Mutating a minibinder against a Burkholderia cytidylyltransferase

The target is 2-C-methyl-D-erythritol 4-phosphate cytidylyltransferase from Burkholderia orbicola.

Target sequence: MTPRLFALIPCAGTGSRSGSAVPKQYRTLAGRALLHYTLAAFDACSEFAQTLVVLAPDDSHFDARRFAGLRFAVRRCGGGSRQASVLKGLLELAEFGATDHDWVLVHDAARPGITPELIRTLVATLKDDPVGGIVALPVADTLKRVPAGGDAIARTESRDALWQAQTPQMFRIGMLREAILQAQREGHDLTDEASAIEWAGHTPRVVQGSLRNFKVTYPEDFALAEAILARPANAS

Starting binder: MKLSDFNKDEVSSPLDFLKKALKVKNFKFKVESVFYDGKYYINISPTSDSGIEVYDSFSIKEFLEENGMSEEELFEILRKIEE

Here is the predicted structure of the unmutated complex.
């Protein structure tokens, strides 16, 4: 049986670094909630069996009417961390018939510049891979080492072969679940899904992403995201 | 009948969704009409004891045009589904 595709969007964070009391996923950008753009990109890919959004148990800001026209599911099972929310979401995908051999694409809610084209490129590149991989960008700028607590440059670091991770991150559901559980048992701090896979002894691949797919994190990022989202990625 | 029966790979169109929903005995459906961004939508939400909320919505205008259906026919179907 051909493995199916599921999207999983951890969305239980408050976005405290964004400078607003409204969680950043619900901030309006170019007339739509930020989360709308993320969901729309996955919804445009008919290959997916389901897109599951994991919200905080006490999320009082989600309003389904703002996402009219989209197909997705919601579960209010978010944990105290992004990875706890991912793990709980992986378990919930079974409600949609997901098995350990199916693919999951884990994507940050706050990367609204994701496109169906990039999603399809990732899937096409990795669908026959024994492990999976992630969207990433080669480091473009010179890297400086600044010791903790100061502002003095210690040195210029080599950027050769360095990449900045993005999402989606695409792995088999069973492999990812077991990798996260293993990292937790061994006290390994995880920053993304790939780091769990690496810790488990696998070697995920990179697929080149786009600057458009940056993570909205700081207050100034919203103006940039709005400018990008007001112009369709494939405008002629 | 399970939530997976309403996955995108099990339901190819809003009409197929409605047909499947009419046959279901063990789910409740919530049906809403929503005006958003200049369009009228129908949102249909099968619910279960799992606490998962599934959203599947379609534009009324586009649905009627695609299927050659009157508004009256659509709303009769929706009323039956919500019962």
């Amino acid at each position: 049986m051909t493995p199916r595709l599921f999207a999983l969007i951890p969305c239980a964070g408050t976005g405290s670094r964004s400078g607003s009391a409204v969680p950043k996923q619900y901030r309006t950008l170019a007339g739509r909630a930020l989360l709308h753009y993320t969901l729309a990109a996955f919804d445009a890919c008919s290959e997916f069996a389901q897109t599951l959004v994991v919200l905080a148990p006490d999320d009082s800001h989600f309003d389904a009417r703002r996402f009219a026209g989209l197909r997705f599911a919601v579960r209010r099972c978010g944990g105290g961390s992004r990875q706890a929310s991912v793990l709980k979401g992986l378990l919930e995908l079974a409600e949609f018939g997901a098995t350990d051999h199916d693919w999951v694409l884990v994507h940050d809610a706050a990367r609204p510049g994701i496109t169906p084209e990039l999603i399809r490129t990732l899937v096409a590149t990795l669908k026959d891979d024994p492990v999976g991989g992630i969207v990433a960008l080669p480091v473009a700028d010179t890297l400086k080492r600044v010791p903790a607590g100061g502002d003095a440059i210690a040195r210029t670091e080599s950027r050769d072969a360095l990449w900045q991770a993005q999402t989606p991150q695409m792995f088999r559901i069973g492999m990812l679940r077991e990798a996260i559980l293993q990292a937790q048992r061994e006290g390994h701090d995880l920053t993304d899904e790939a780091s769990a896979i690496e810790w488990a002894g696998h070697t995920p691949r990179v697929v080149q992403g786009s600057l458009r797919n940056f993570k909205v994190t700081y207050p100034e990022d919203f103006a940039l995201a709005e400018a990008i989202l007001a112009r369709p990625a494939n405008a002629s | 009948m399970k939530l997976s029966d309403f996955n995108k790979d099990e339901v190819s169109s809003p009409l197929d969704f409605l047909k499947k929903a009419l046959k279901v005995k063990n789910f409740k459906f919530k049906v809403e009409s929503v005006f958003y961004d200049g369009k009228y939508y129908i949102n249909i939400s099968p619910t279960s004891d799992s606490g998962i909320e599934v959203y599947d919505s379609f534009s009324i205008k586009e649905f009627l045009e695609e299927n050659g259906m009157s508004e009256e026919e659509l709303f009769e179907i929706l009323r039956k589904i919500e019962e």

All structures and binding effects here are predicted rather than measured, so they may be mistaken.

1. Problem: Do the binder mutations Asn7Phe and Tyr36Phe improve predicted binding? Solution: No, they are a large regression, so the starting binder remains the parent sequence, the one each trial builds on. Phe7 rests against target Phe96 but gives up asparagine's hydrogen bond to that residue's backbone and its contact with target Ala49. Phe36 adds target Arg65, while binder Leu3 and Ser4 leave target Phe96, suggesting a costly shift of the first helix.

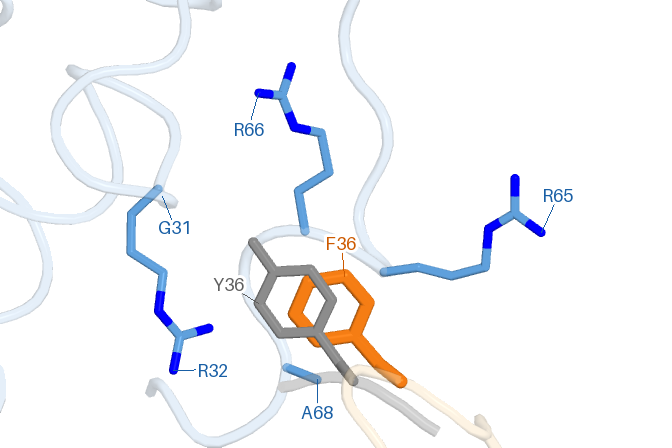
Tyr36Phe, with the old side chain gray, the new one orange, and target residues including Arg65, Arg66 and Ala68 blue. The close-ups each come from a single predicted structure, whose polar contacts are dashed; the discussion ignores those that don't recur across predictions.

2. Problem: Should the Asn7Phe and Glu32Ser variant bind worse than the parent sequence? Solution: Yes, it is predicted to bind far worse. In the parent, helix residue Asn7 meets target Ala49 and Phe96, while Glu32 in the first strand has no consistent partner. The variant cannot be placed reliably, leaving the cause open.

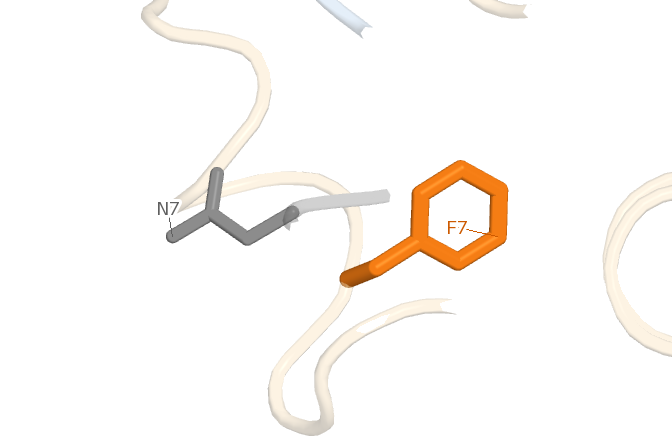
Asn7Phe, with the parent overlaid on the new pose.

3. Problem: Would Lys8Ile, Asp9Val and Glu53Trp be a step backward? Solution: Yes, predicted binding worsens sharply, and no dependable complex emerges. In the parent's loop, Lys8 forms a salt bridge with target Asp43 and Asp9 touches target Ala49, while strand residue Glu53 pairs with the backbone of target Val74. Isoleucine cannot make that bridge, although any of these hydrophobic replacements could be responsible.

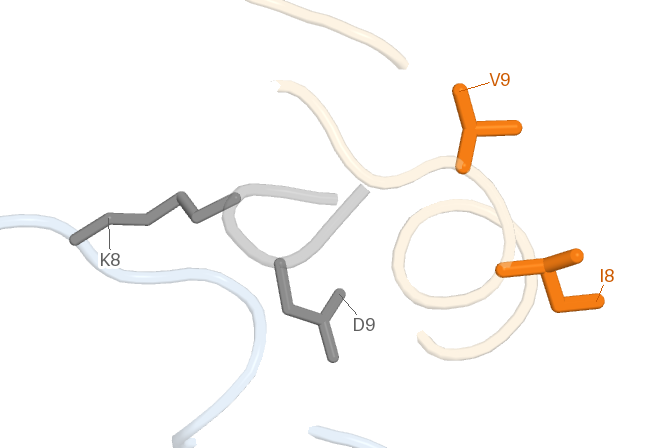
Lys8Ile and Asp9Val, with the parent overlaid on the new pose.

4. Problem: Do Asn7His and Val11Ile leave binding unchanged? Solution: No, computed binding falls a long way. His7 hydrogen-bonds to the backbone of target Glu95 and Phe96, and loop position 11 still only grazes target Arg71. Binder Leu3 and Ser4 again lose target Phe96, which may outweigh the new polar contact.

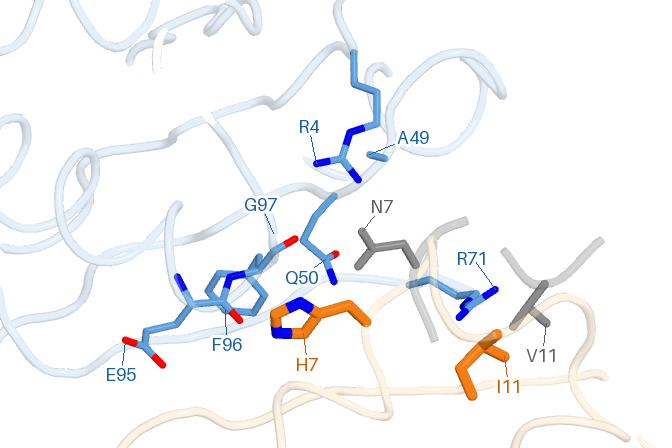
Asn7His and Val11Ile near target Arg71, Glu95 and Phe96.

5. Problem: Does Tyr36Phe with Asp56Tyr represent an improvement? Solution: Yes, a predicted improvement, and both mutations enter the parent sequence. In the first strand, Phe36 keeps target Arg66 and Ala68 and adds Arg32 and His36. In the third, Tyr56 gives up the salt bridge to target Arg71 but still lies against it. Aromatic rings pair well with arginine's flat charged group, so either mutation could be helping.

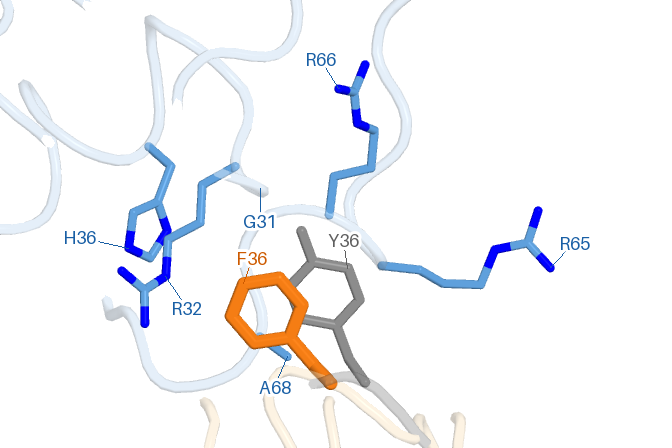
Tyr36Phe among target Arg32, His36, Arg66 and Ala68.

6. Problem: Should we expect Lys20Gln with Tyr56Asp to bind worse than the parent sequence? Solution: Yes, far worse in the prediction, with no trustworthy placement. The ring against target Arg71 is gone, while Lys20 in the binder's second helix has no regular contact to lose. The starting binder docks with Asp56, so the contacts do not fully explain this.

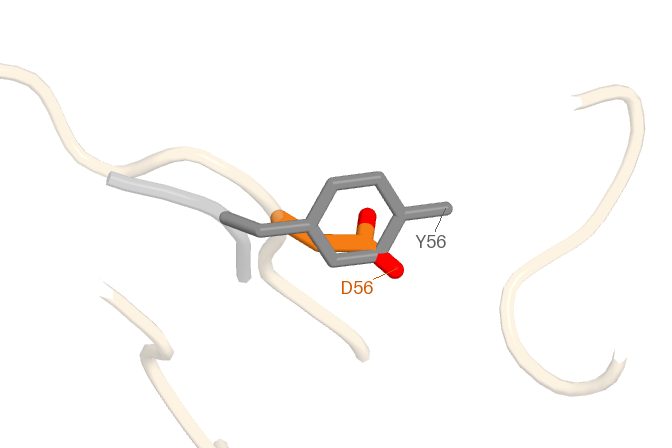
Tyr56Asp, with the parent superimposed on the new pose.

7. Problem: Would Asn7Phe, Tyr41Phe and Ile44Val set the binder back? Solution: Yes, modelled binding worsens. In the second strand, Phe41 keeps tyrosine's contacts with target Ala68 and Gly69, and position 44 stays off the interface. The trouble may lie in the first helix, where Phe7 loses the hydrogen bond to target Phe96, and Leu3 and Ser4 slip off that residue.

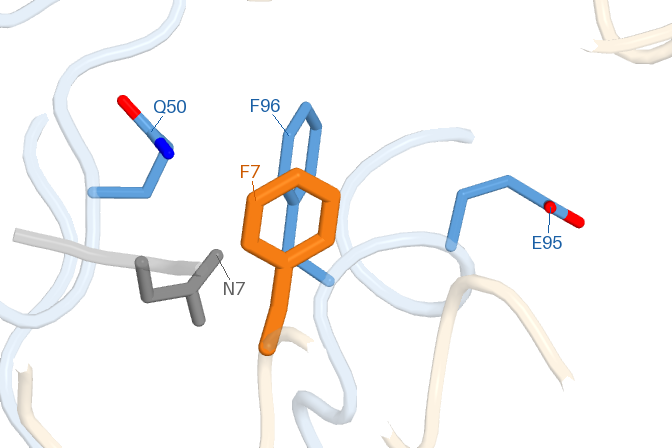
Asn7Phe near target Gln50, Glu95 and Phe96, with the parent overlaid.

8. Problem: Do Ser4Leu, Val11Tyr and Phe36Tyr leave binding unchanged? Solution: Yes, predicted binding is about the same, and the parent sequence stays. Leu4 keeps target Phe96 and adds Gly97, while Tyr11 finds no lasting partner. Tyr36 loses target Arg32 but hydrogen-bonds to target His36 and the Arg66 backbone, so gains and losses may cancel.

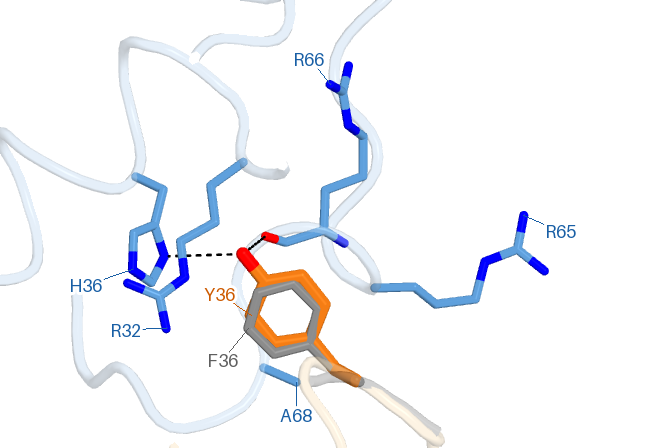
Phe36Tyr beside target Arg32, His36 and Arg66.

9. Problem: Are Asn7Gln, Asp9Leu and Asn43Trp an improvement? Solution: No, they are a large predicted regression. The parent's Asn7 and Asp9 both touch target Ala49, and its second-strand Asn43 skims the target around Ala68. Every replacement is bigger, so crowding is possible, but the new pose is too uncertain to tell.

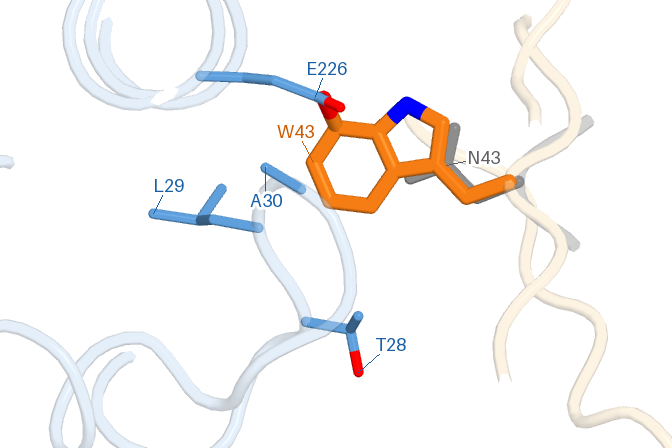
Asn43Trp with target Thr28, Leu29, Ala30 and Glu226, the parent overlaid on the new pose.

10. Problem: In deciding what to keep, should we expect Val11Ile with Tyr41Phe to bind worse? Solution: No, it is predicted to bind slightly better and becomes the parent sequence. Ile11, like valine, makes no sustained contact, and Phe41 covers target Ala68 and Gly69 without tyrosine's hydroxyl. Binder Lys8 picks up target Ser46, but nothing clearly accounts for the small gain.

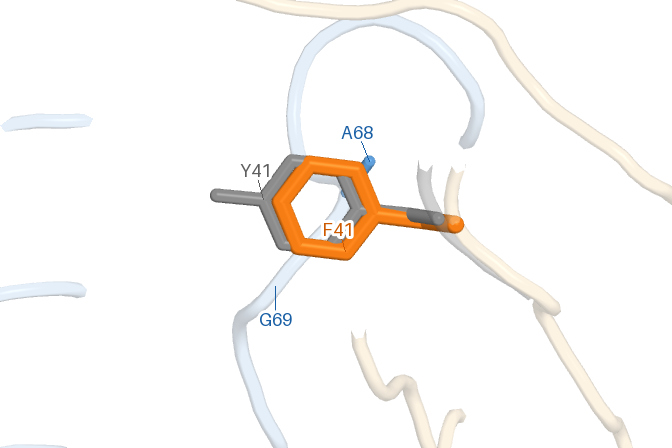
Tyr41Phe beside target Ala68 and Gly69.

11. Problem: Would Leu3Tyr with Phe41Gln be a step backward? Solution: Yes, computed binding worsens greatly, and the binder has no convincing position. In the parent, Leu3 leans on target Phe96 and Phe41 on target Ala68 and Gly69. Tyrosine may be too bulky for the first spot, or flexible, polar glutamine a poor cover for the second.

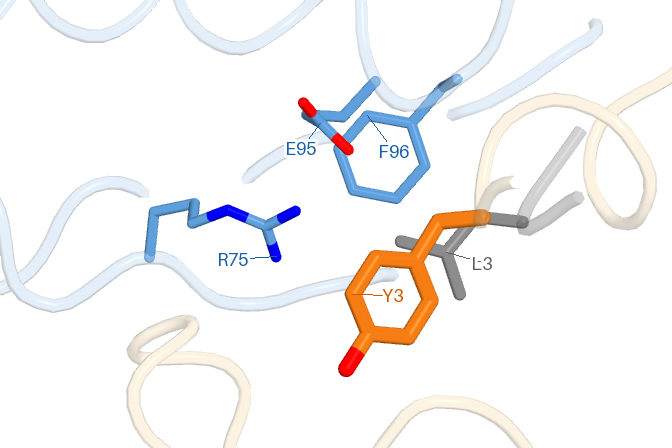
Leu3Tyr with target Arg75, Glu95 and Phe96.

12. Problem: Is binding unchanged by Asn7Phe and Ile44Val? Solution: No, predicted binding goes down. Val44 remains away from the target, while Phe7 trades the hydrogen bond to target Phe96 for packing. Neighboring Lys8 loses hydrogen bonds to the backbone of target Phe42 and Asp43, a loss that seems to go uncompensated here.

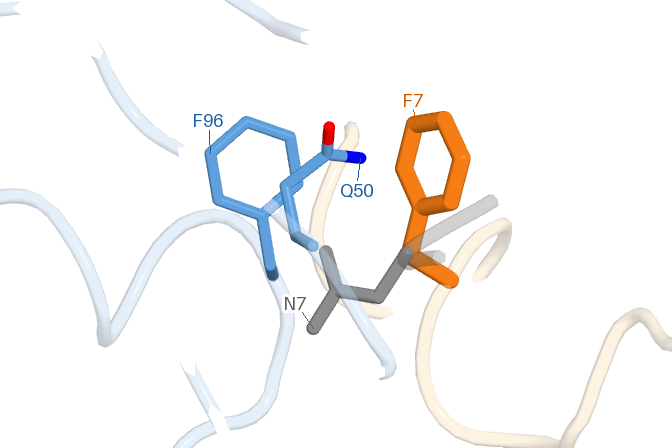
Asn7Phe near target Gln50 and Phe96, with the parent superimposed.

13. Problem: Does Asn7Ala with Asp37Trp improve binding? Solution: No, the prediction is a regression. Ala7 hardly reaches target Ala49 and Phe96, and its methyl group cannot hydrogen-bond. In a binder loop, Trp37 lies against target Gly31 and Arg32 but forfeits aspartate's salt bridge to that arginine. Either lost polar interaction could matter.

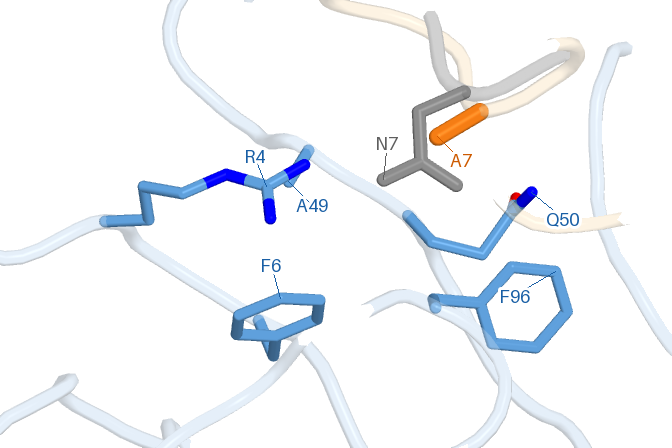
Asn7Ala near target Arg4, Ala49, Gln50 and Phe96.

14. Problem: Should the Phe36Tyr and Asn43Thr variant bind worse than the parent sequence? Solution: No, it is expected to bind about as well, though it is not kept. Tyr36 exchanges packing with target Arg32 and His36 for a hydrogen bond to the target's Arg66 backbone, and Thr43 only brushes target Ala68. As in trial 8, either ring seems acceptable at binder position 36.

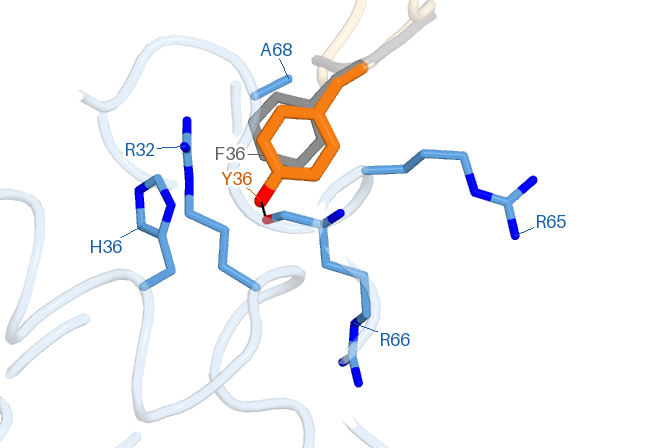
Phe36Tyr among target Arg32, His36, Arg66 and Ala68.

15. Problem: Would Val54Leu with Ser57Leu be a setback? Solution: Yes, a large one in predicted binding, with no credible docking. Both sit in the third strand, which pairs with the target's Phe72 and Val74 backbone. The parent's Val54 touches target Phe96, and its Ser57 hydrogen-bonds to the backbone of target Gly69. Leucine lacks serine's hydroxyl, and extra bulk at either site might disturb the pairing.

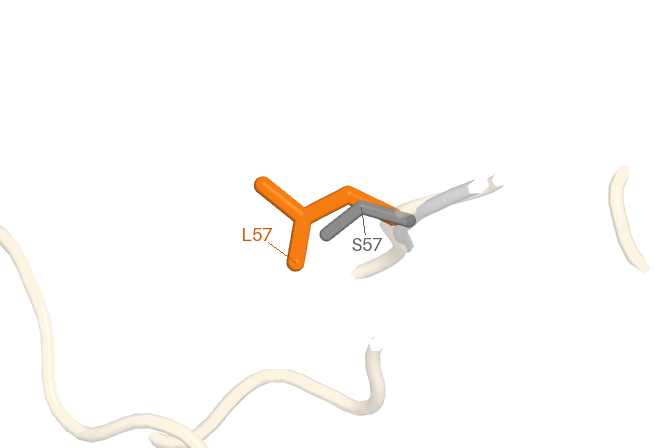
Ser57Leu, with the parent overlaid on the new pose.

16. Problem: Do Asn7Phe, Ser12Pro and Ser59Asn leave binding where it is? Solution: No, modelled binding drops. Loop position 12 and strand position 59 have no stable target contact before or after. Phe7 touches only target Phe96, and binder Lys8 loses hydrogen bonds to the backbone of target Phe42, Asp43 and Cys45, apparently with too little in return.

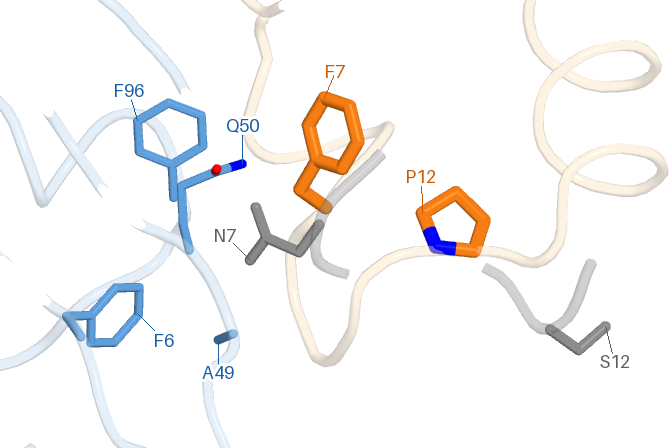
Asn7Phe and Ser12Pro with target Ala49, Gln50 and Phe96.

17. Problem: Do Asn7Phe, Glu10Pro and Pro46Phe represent an improvement? Solution: Yes, a large predicted improvement, and all three join the parent sequence. Phe7 now nestles against target Gln50 as well as Phe96. Binder Ser4 and Ser50 gain hydrogen bonds to target Glu95, although Lys8 loses the same bonds as in trial 16. Neither loop position 10 nor strand position 46 holds the target, before or after. Since earlier Phe7 variants all fare worse, Pro10 or Phe46 may reshape the binder to suit the ring, but no mutation is tested alone.

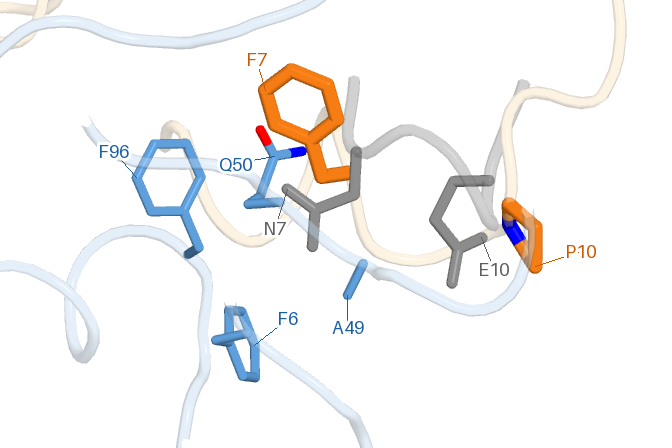
Asn7Phe and Glu10Pro with target Ala49, Gln50 and Phe96.

18. Problem: Should Phe7Thr, Phe36Ser and Phe41Thr weaken binding relative to the parent sequence? Solution: Yes, predicted binding is far weaker. Thr7 still meets target Gln50 and Phe96, but Ser36 scarcely reaches target Arg32 and Ala68, and Thr41 just grazes target Gly69. Binder Glu32 and Val34 also lose their packing with target Arg65. Removing three rings together probably sacrifices too much buried surface.

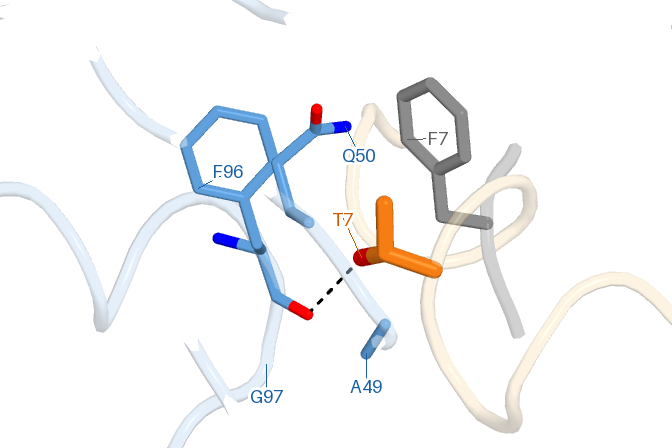
Phe7Thr near target Ala49, Gln50, Phe96 and Gly97.

19. Problem: Does Ser4Tyr with Phe36Ser leave binding unchanged? Solution: Yes, computed binding is roughly level, and the parent sequence stays. Tyr4 keeps the backbone hydrogen bond with target Glu95 and shifts its packing from target Phe96 to Gly97. Ser36 again loses the ring's contacts. Unless Tyr4 compensates, this suggests that trial 18's drop owes more to positions 7 or 41.

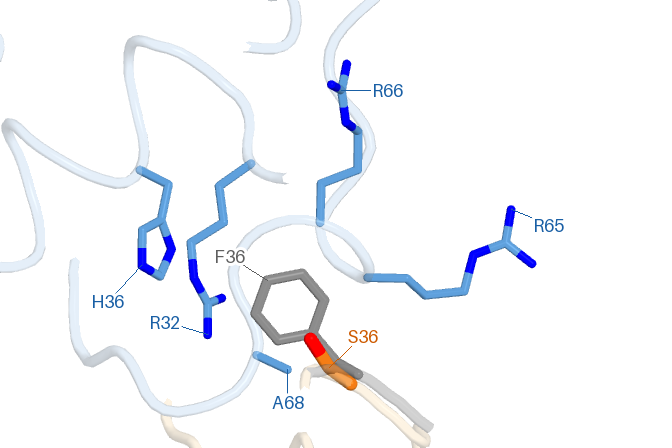
Phe36Ser with target Arg32, His36, Arg66 and Ala68.

The best design comes from trial 17 and is predicted to bind far better than the start. It carries Asn7Phe, Glu10Pro, Val11Ile, Tyr36Phe, Tyr41Phe, Pro46Phe and Asp56Tyr.

Final binder: MKLSDFFKDPISSPLDFLKKALKVKNFKFKVESVFFDGKYFINISFTSDSGIEVYYSFSIKEFLEENGMSEEELFEILRKIEE

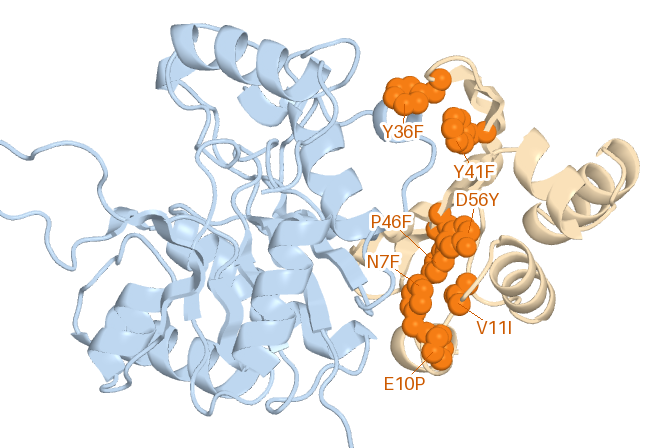
The final complex, with the target pale blue, the binder pale orange and side chains that differ from the start as orange spheres.

The predictions favor a binder whose third strand pairs with the target, joining the backbones of binder Glu53, Tyr55 and Ser57 to target Val74, Phe72 and Leu70. Hydrophobic side chains at binder positions 3, 7 and 52 gather around target Phe96. Phenylalanine at 7 comes out ahead only alongside Pro10 and Phe46, so residues outside the interface appear to matter too.

Elsewhere, the favored design lays a ring at binder position 41 over target Ala68 and Gly69, and another at 56 against target Arg71. Position 36 looks more forgiving, with tyrosine and serine each appearing in variants that hold level. Acidic side chains at binder positions 32, 37 and 53 form salt bridges with target Arg65, Arg32 and Arg76, respectively.

The predictions argue against small or polar replacements for the ring at 41, extra bulk at 54 and 57, hydrophobic replacements at 8 and 9, and changes that pull the first helix off target Phe96. Each warning rests on mutations made in combination, so it is less certain for any one position alone.